# A minibinder interface with phosphoglycolate phosphatase

The target was a bacterial phosphoglycolate phosphatase.

Target sequence: MKYKVYIFDMDGTILNTLEDLANALNYSLGTNNYPKRTIDEVRRFVGNGIYKLVERGVPTGTEKADIDRVFKTFKEYYSVHCEDKTKPYENIIEIIKKLRAENCHIAVVSNKADYAVQKLCERYFPNLIDIAVGERENVRKKPAPDSVLEVLKKLNADKSTAVYIGDSEVDIQTAKNADMDSIIVTWGFREKAYLLENGAKLTIDEPIDILNI

Starting binder sequence: NLTPEERREMIDELWEMLMILYIMLQEADEEGQEVIMEMMYEIEEMLNKLYEEKREARLEEARRRNQ

Predicted complex (target, then binder):
């Protein structure tokens, strides 16, 4: 294998979380008497953390106190419902197992709340992830490179032996800020043309292609 | 100082408490909802701390095996 460490984004890369995120957003909007959002709108809102997802989901000009109320409702719903429709992308588990059989390390870095990242990794990737981190207090979210660099440090790995894998402009920028190689996948929450416009240099259309890089 | 089993049991209990609090939240009045949301926030923070401890314990174990 060309790399020894494979660092994955979660939403839109290894887990298709879109329907559960959309259901949580629309529950929190409806409960607070705001208009609901389409799945396509929600797809575009995901990537910069849950608070930003909610902020994008509420009507323009909504005051912070009201955004905060919707955000709390979102978190409460999602904590209970985050496994309702969420599924791994086809062949992702098989690819991760093959990488591990080649003595590669597998990590996850997400802007999702850390407790949710841990619950989802335990549910869908038991014993397959060497380290997973989500959003944590006092750690800057992606596209800042902080969590990616922390994971490499904790794995005692040189970033020159690692690759970052994600599905959005946030991931493109994260890899750039970390000064790392990246693989940008096209099966997630962004169209390929959009990813290319945002500076994606290496894109792949199917998870099996990870093994050929 | 929690053992790995004690930590897992505590994590499981905290997730159960979140579920129970979520159910109670559906039936509470406005004042009760505010209290329940604060309790859920505190449990989420406890979960985050326990998961951080779990990550560190796993990494320390891996380092010992590599020495």
């Amino acid at each position: 294998m060309k790399y020894k460490v494979y660092i994955f984004d979660m939403d839109g890369t290894i887990l298709n979380t879109l329907e559960d995120l959309a259901n949580a957003l629309n529950y929190s909007l409806g409960t607070n008497n705001y208009p609901k959002r389409t799945i396509d709108e929600v797809r575009r809102f995901v990537g910069n953390g849950i608070y930003k997802l909610v902020e994008r989901g509420v009507p323009t000009g909504t005051e912070k106190a009201d955004i905060d109320r919707v955000f709390k409702t979102f978190k409460e719903y999602y904590s209970v419902h985050c496994e309702d429709k969420t599924k791994p992308y086809e062949n992702i588990i098989e690819i991760i197992k093959k990488l591990r059989a080649e003595n590669c390390h597998i990590a996850v870095v997400s802007n999702k709340a850390d407790y949710a990242v841990q619950k989802l990794c335990e549910r869908y990737f038991p014993n397959l992830i060497d380290i997973a981190v989500g959003e944590r207090e006092n750690v800057r979210k992606k596209p800042a490179p902080d969590s990616v660099l922390e994971v490499l440090k904790k794995l005692n790995a040189d970033k020159s032996t690692a690759v970052y894998i994600g599905d959005s402009e946030v991931d493109i920028q994260t890899a750039k800020n970390a000064d790392m190689d990246s693989i940008i996948v096209t099966w997630g929450f962004r169209e390929k043309a959009y990813l290319l416009e945002n500076g994606a240099k290496l894109t792949i259309d199917e998870p099996i292609d990870i093994l050929n890089i | 100082n929690l053992t790995p089993e004690e930590r897992r049991e505590m994590i499981d209990e905290l997730w159960e408490m979140l579920m129970i609090l979520y159910i109670m939240l559906q039936e509470a009045d406005e004042e009760g909802q505010e209290v329940i949301m604060e309790m859920m926030y505190e449990i989420e923070e406890m979960l985050n701390k326990l998961y951080e401890e779990k990550r560190e314990a796993r990494l320390e174990e891996a380092r010992r095996r590599n020495q």

All structures and binding outcomes here were predicted, with no experimental measurements behind them.

## The target's E76 helix and I131–V133 strand

Trial 1 made the binder mutation M40Y, which was computed to be unfavorable against the starting design. M40, on the binder's second helix, had rested against target E76. The tyrosine kept that contact and hydrogen-bonded to target S79, while binder Y41 gained packing against target K72. These added contacts did not explain the setback. The starting design remained the template, the best design so far and the basis for the next trial.

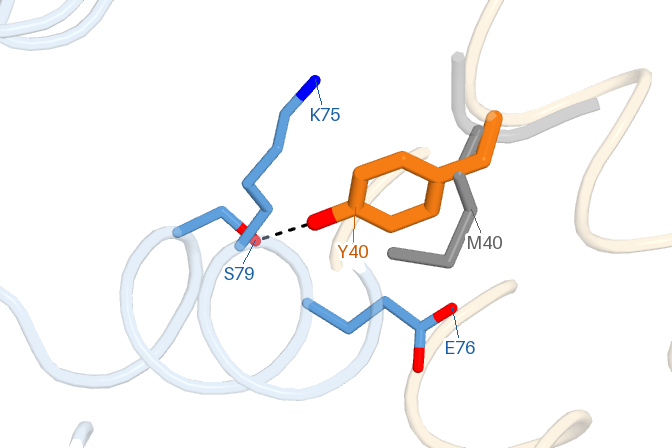
M40Y beside target K75, E76 and S79, with the old side chain in gray, the new one in orange and target residues in blue. Only one of the repeated predictions is pictured each time, with dashes for its possible hydrogen bonds; the description keeps to bonds found in a majority of the models.

Trial 2 combined M19F, Y41E, N48I and R55S and came out far behind in the prediction. In the template, binder M19 touched target V80, Y41 grazed target K75, and N48 hydrogen-bonded to the backbone of target Y115. Binder R55 formed a salt bridge with target D114, lay across target I131 and V133, and bonded to the backbone of target A132. Serine lacks that reach, and isoleucine has no polar side-chain group. Either could have mattered, but the variant could not be placed reliably, and no single mutation could be blamed.

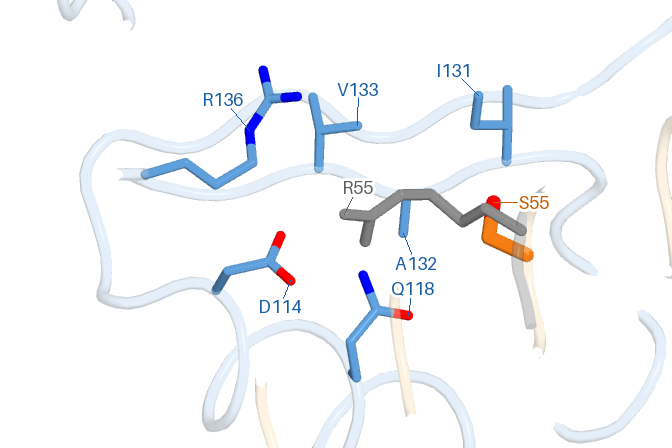
R55S with target D114, Q118, I131, A132, V133 and R136.

In trial 3, R55Y alone gave a far poorer predicted binder. Its position on the target was uncertain, so the explanation rested on the old contacts. Arginine probably suited this site because its long stem could pack on the target strand while its charged tip paired with target D114, despite the nearby positive charges of target R136 and K154. Tyrosine offered bulk without that charge or flexibility.

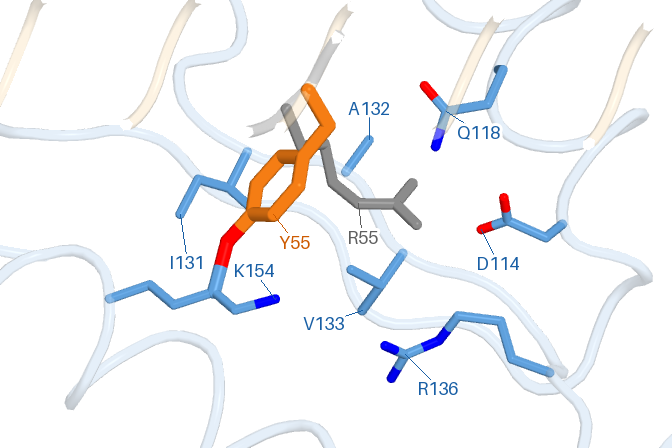
R55Y near target D114, I131, A132, V133, R136 and K154.

Trial 4 introduced Y22D, L47V, E56D and R58A, a set computed to be strongly unfavorable. Binder Y22, on the first helix, had covered target E76, Y77 and V80. On the second helix, L47 had touched target Y115, while E56 and R58 had paired with target K154 and D130, respectively. No dependable binding arrangement emerged. Trading an aromatic ring for a negative charge beside target E76 was one plausible cost, though every mutation shortened a side chain.

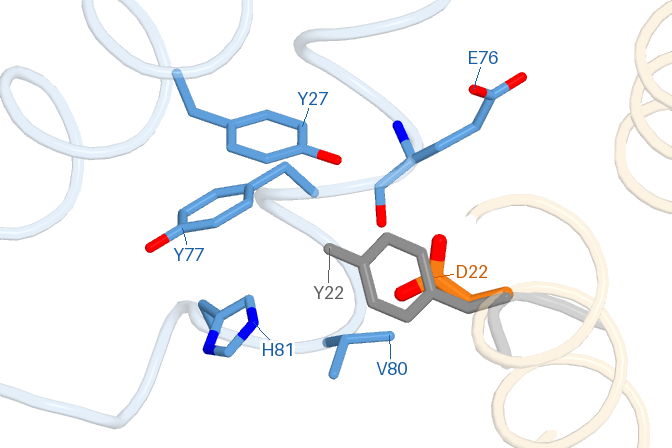
Y22D, overlaid on the template's pose, with target Y27, E76, Y77, V80 and H81.

With M19L, Y22R, Y51K and R55Y, trial 5 also fell far behind in the prediction. It removed the ring of binder Y22 and that of binder Y51, which had leaned on target Y115 and Q118. The new contacts could not be established. Because R55Y had been so costly alone, the result said little about the other mutations, and the starting design stayed the template.

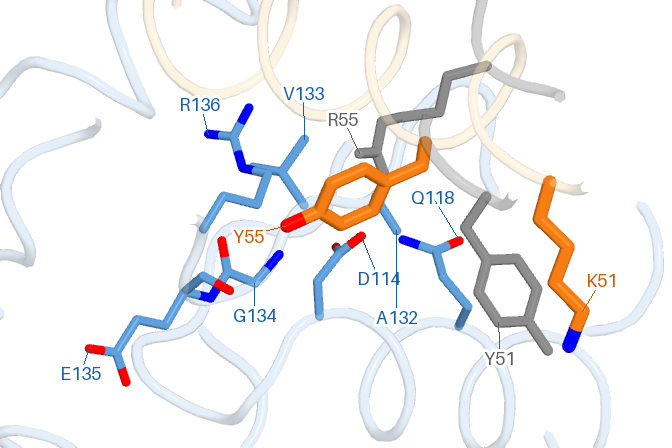
R55Y and Y51K, overlaid on the template's pose, near target D114, Q118, A132, V133 and R136.

## Around target K75 and Y115

Trial 6 tested E44M, which was computed to be favorable and was carried forward. Binder E44 had formed a salt bridge with target K75 and packed against target Y115; methionine packed against both. Binder Y41 also settled against target K72 and K75 and hydrogen-bonded to target E76, while binder W15 lost contact with target S79. Lysine has a long hydrocarbon stem, and a flexible nonpolar partner between that stem and the tyrosine ring apparently served better than a charge pair.

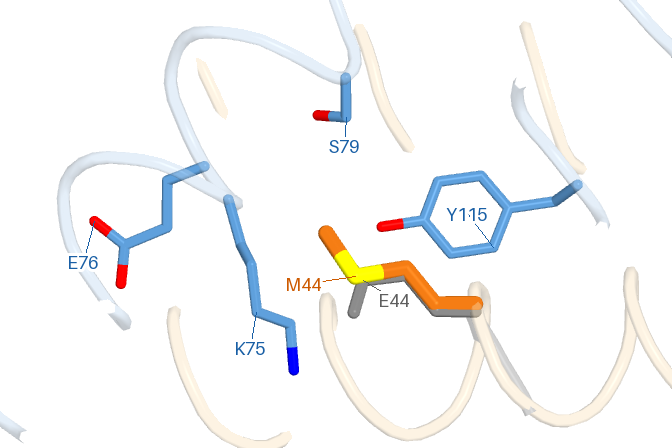
E44M among target K75, E76, S79 and Y115.

Trial 7 added W15V, Y51R, E56W and L59E to the new template and produced a much poorer predicted binder. Binder W15 had lain against target Y115 and K119, and binder Y51 against target Y115 and Q118. Binder E56 and L59 had met target K154 through charge and packing, respectively. The variant had no trustworthy placement, perhaps because both regions were disturbed at once.

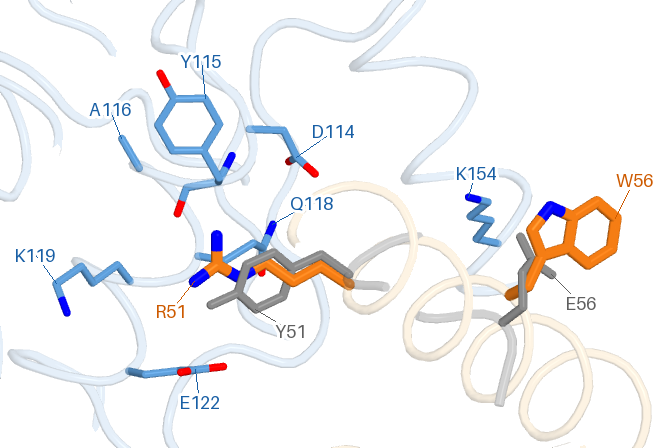
Y51R and E56W, overlaid on the template's pose, with target Y115, Q118, K119, E122 and K154.

In trial 8, W15Y, L25E, Q26F and Y51Q were together computed to be highly unfavorable. Both binder rings beside target Y115 changed again. Binder L25 had touched target E76, where glutamate risked repulsion, and binder Q26 had made a hydrogen bond to target Y27 that a phenylalanine side chain could not supply. These remained possible causes, since the modelled complex was unreliable.

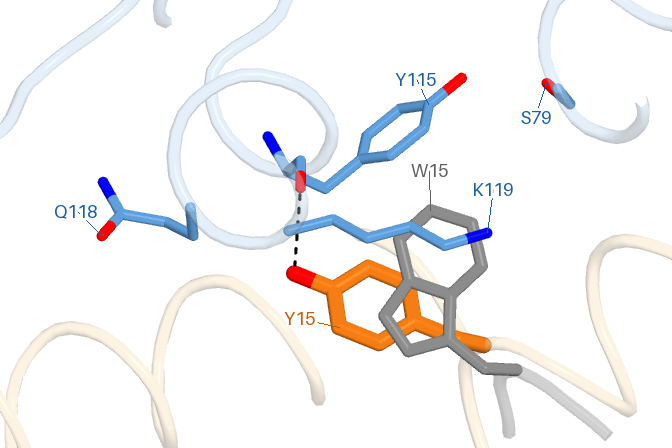
W15Y beside target S79, Y115, Q118 and K119.

Trial 9, Y41F, came out about level in the prediction and was not kept. Phenylalanine preserved the packing against target K72 and K75 and touched target E76 in place of the old hydrogen bond. The tyrosine hydroxyl therefore seemed dispensable.

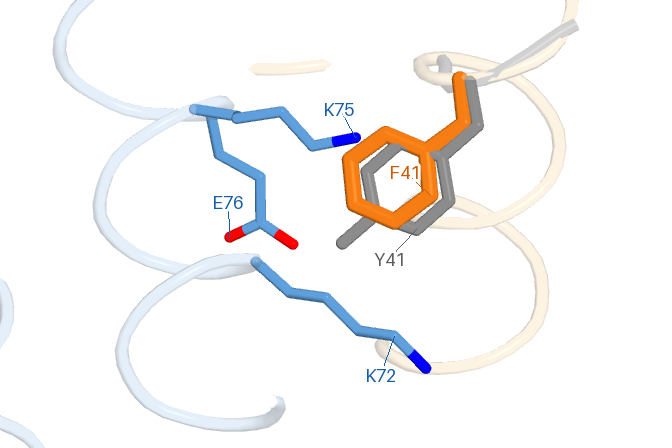
Y41F with target K72, K75 and E76.

Trial 10 joined R8Q, M37T, Y41F and R63H, giving a better predicted binder that became the template. Binder T37 kept methionine's packing against target E76 and added a hydrogen bond to it, while F41 stayed against target K72 and K75. Neither replaced arginine had held a steady contact. Binder Q8 only brushed target E122, but H63 hydrogen-bonded to target N156 and the backbone of target K154. Since Y41F alone had been neutral, the new polar contacts were a reasonable explanation, although none was tested separately.

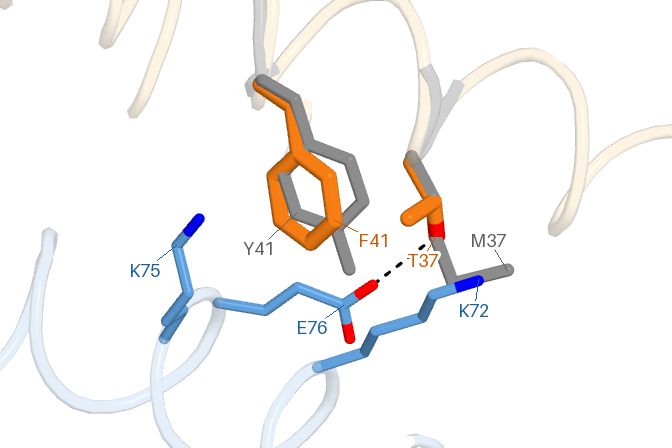
Y41F and M37T beside target K72, K75 and E76.

## The target's D130 loop, Y115 helix and V80

R58K, in trial 11, was computed to be roughly neutral and was not retained. Binder R58 had engaged target I129 and D130 in the starting design but had no persistent contact in this template. Lysine made a hydrogen bond to the backbone of target I129, with no evident benefit.

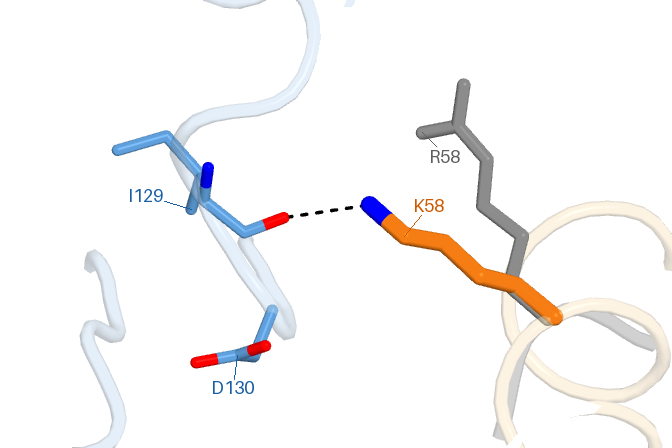
R58K near target I129 and D130.

Trial 12 combined L18V, N48L, K54E and E56V and landed far behind the template in the prediction. Binder L18 had only skimmed target S79 and V80. The other mutations removed binder groups that had bonded to the backbone of target Y115 and formed salt bridges with target E122 and K154. K54E may also have turned attraction to target E122 into repulsion, but no reliable structure was available to check this.

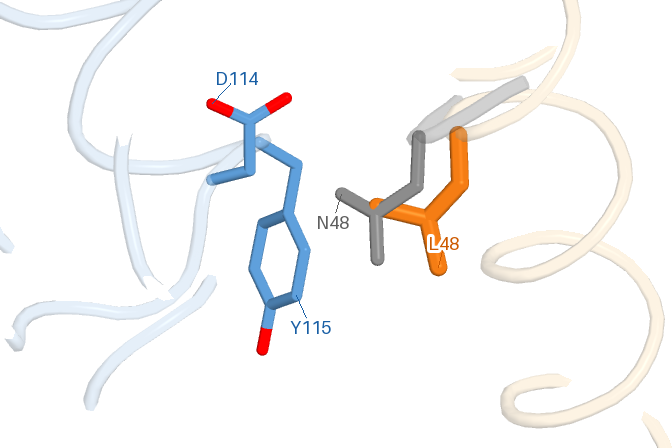
N48L, overlaid on the template's pose, with target D114 and Y115.

Trial 13 made N48D, an about equally good predicted binder, so the template stood. Aspartate preserved both the packing against target Y115 and the hydrogen bond to its backbone, though it brought a negative charge near target D114. Keeping asparagine's size and polarity may have made that charge tolerable.

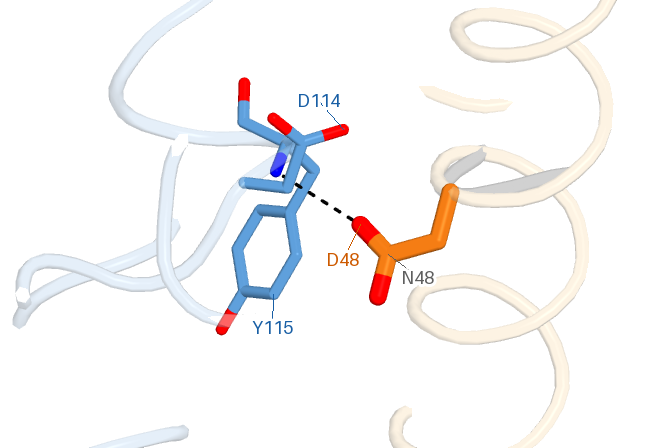
N48D beside target D114 and Y115.

In trial 14, M19K left the prediction essentially unchanged and was not adopted. Methionine had packed against target V80, whereas lysine scarcely reached it. This contact from binder position 19 thus appeared to contribute little.

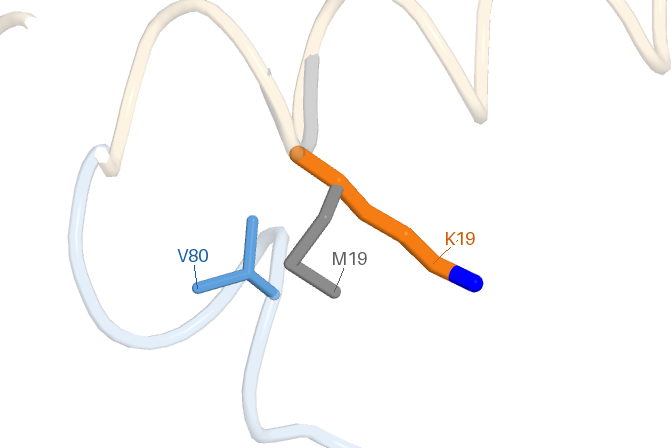
M19K with target V80.

Trial 15 brought together W15L, M44W, E56Y and H63Q, which were computed to be markedly unfavorable. Binder L15 kept contact with target K119 but lost target Y115. The larger W44 spread over target K75, E76, S79 and Y115, hydrogen-bonding to the last. Binder Y56 exchanged the salt bridge with target K154 for packing and bonded to target E150, while Q63 lost the histidine's hydrogen bonds. Elsewhere, binder Y22 gained target H81, and T37 shifted its packing from target E76 to K72. The losses may have outweighed the gains, but the individual effects could not be separated.

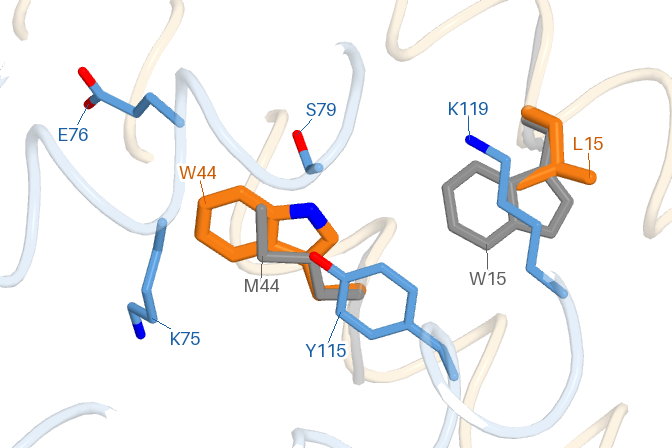
M44W and W15L among target K75, E76, S79, Y115 and K119.

## Around target K154

Trial 16, E52G, finished about even with the template in the prediction and was not carried forward. Glycine gave up the salt bridge from binder E52 to target K154 and made no lasting contact. Binder E56 also paired with that lysine in the template, which may have made E52 redundant.

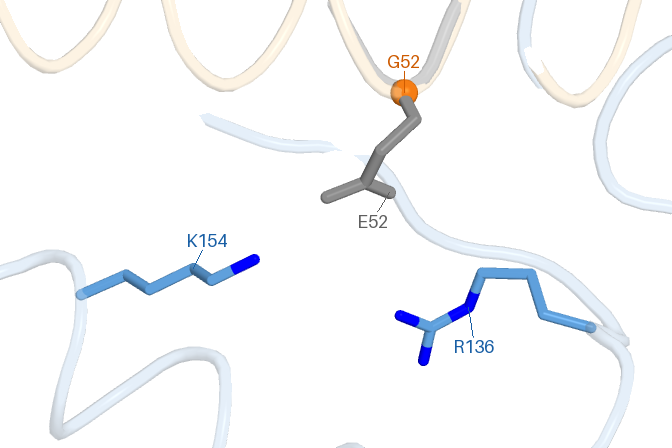
E52G near target R136 and K154.

Trial 17 tested E56D, which was computed to make little difference, and the template was kept. The shorter aspartate still formed the salt bridge with target K154, suggesting that either acidic side chain could reach it.

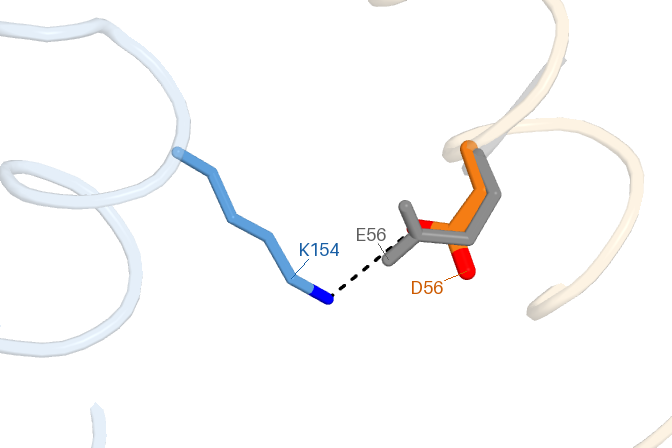
E56D with target K154.

## The whole interface

The best design was the template from trial 10, carrying R8Q, M37T, Y41F, E44M and R63H. It was a far better predicted binder than the starting design, and its interface was modelled with confidence.

Final binder sequence: NLTPEERQEMIDELWEMLMILYIMLQEADEEGQEVITEMMFEIMEMLNKLYEEKREARLEEAHRRNQ

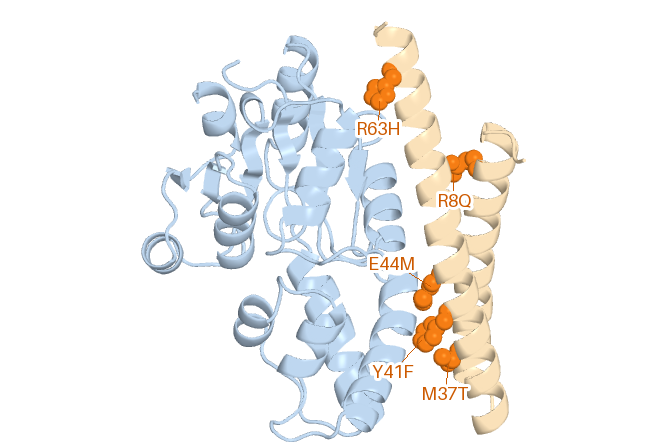
The final complex, with the target in pale blue, the binder in pale orange and side chains that differ from the start as orange spheres.

The predictions favored arginine at binder position 55, spanning target D114 and the I131–V133 strand, and methionine at position 44, between target K75 and Y115. Single mutations supported both choices. As part of a group, they also favored the hydrogen-bonding T37 and H63 on the binder, while either phenylalanine or tyrosine served at position 41. Combined mutations suggested, less directly, keeping the binder's aromatic W15, Y22 and Y51, a small polar residue at 48, a positive charge at 54 facing target E122, and an acid at 56 facing target K154.

Binder positions 19, 52 and 58 tolerated the single mutations tried. The predictions disfavored tyrosine at 40 or 55, along with combinations that stripped away aromatic packing or several polar partnerships at once.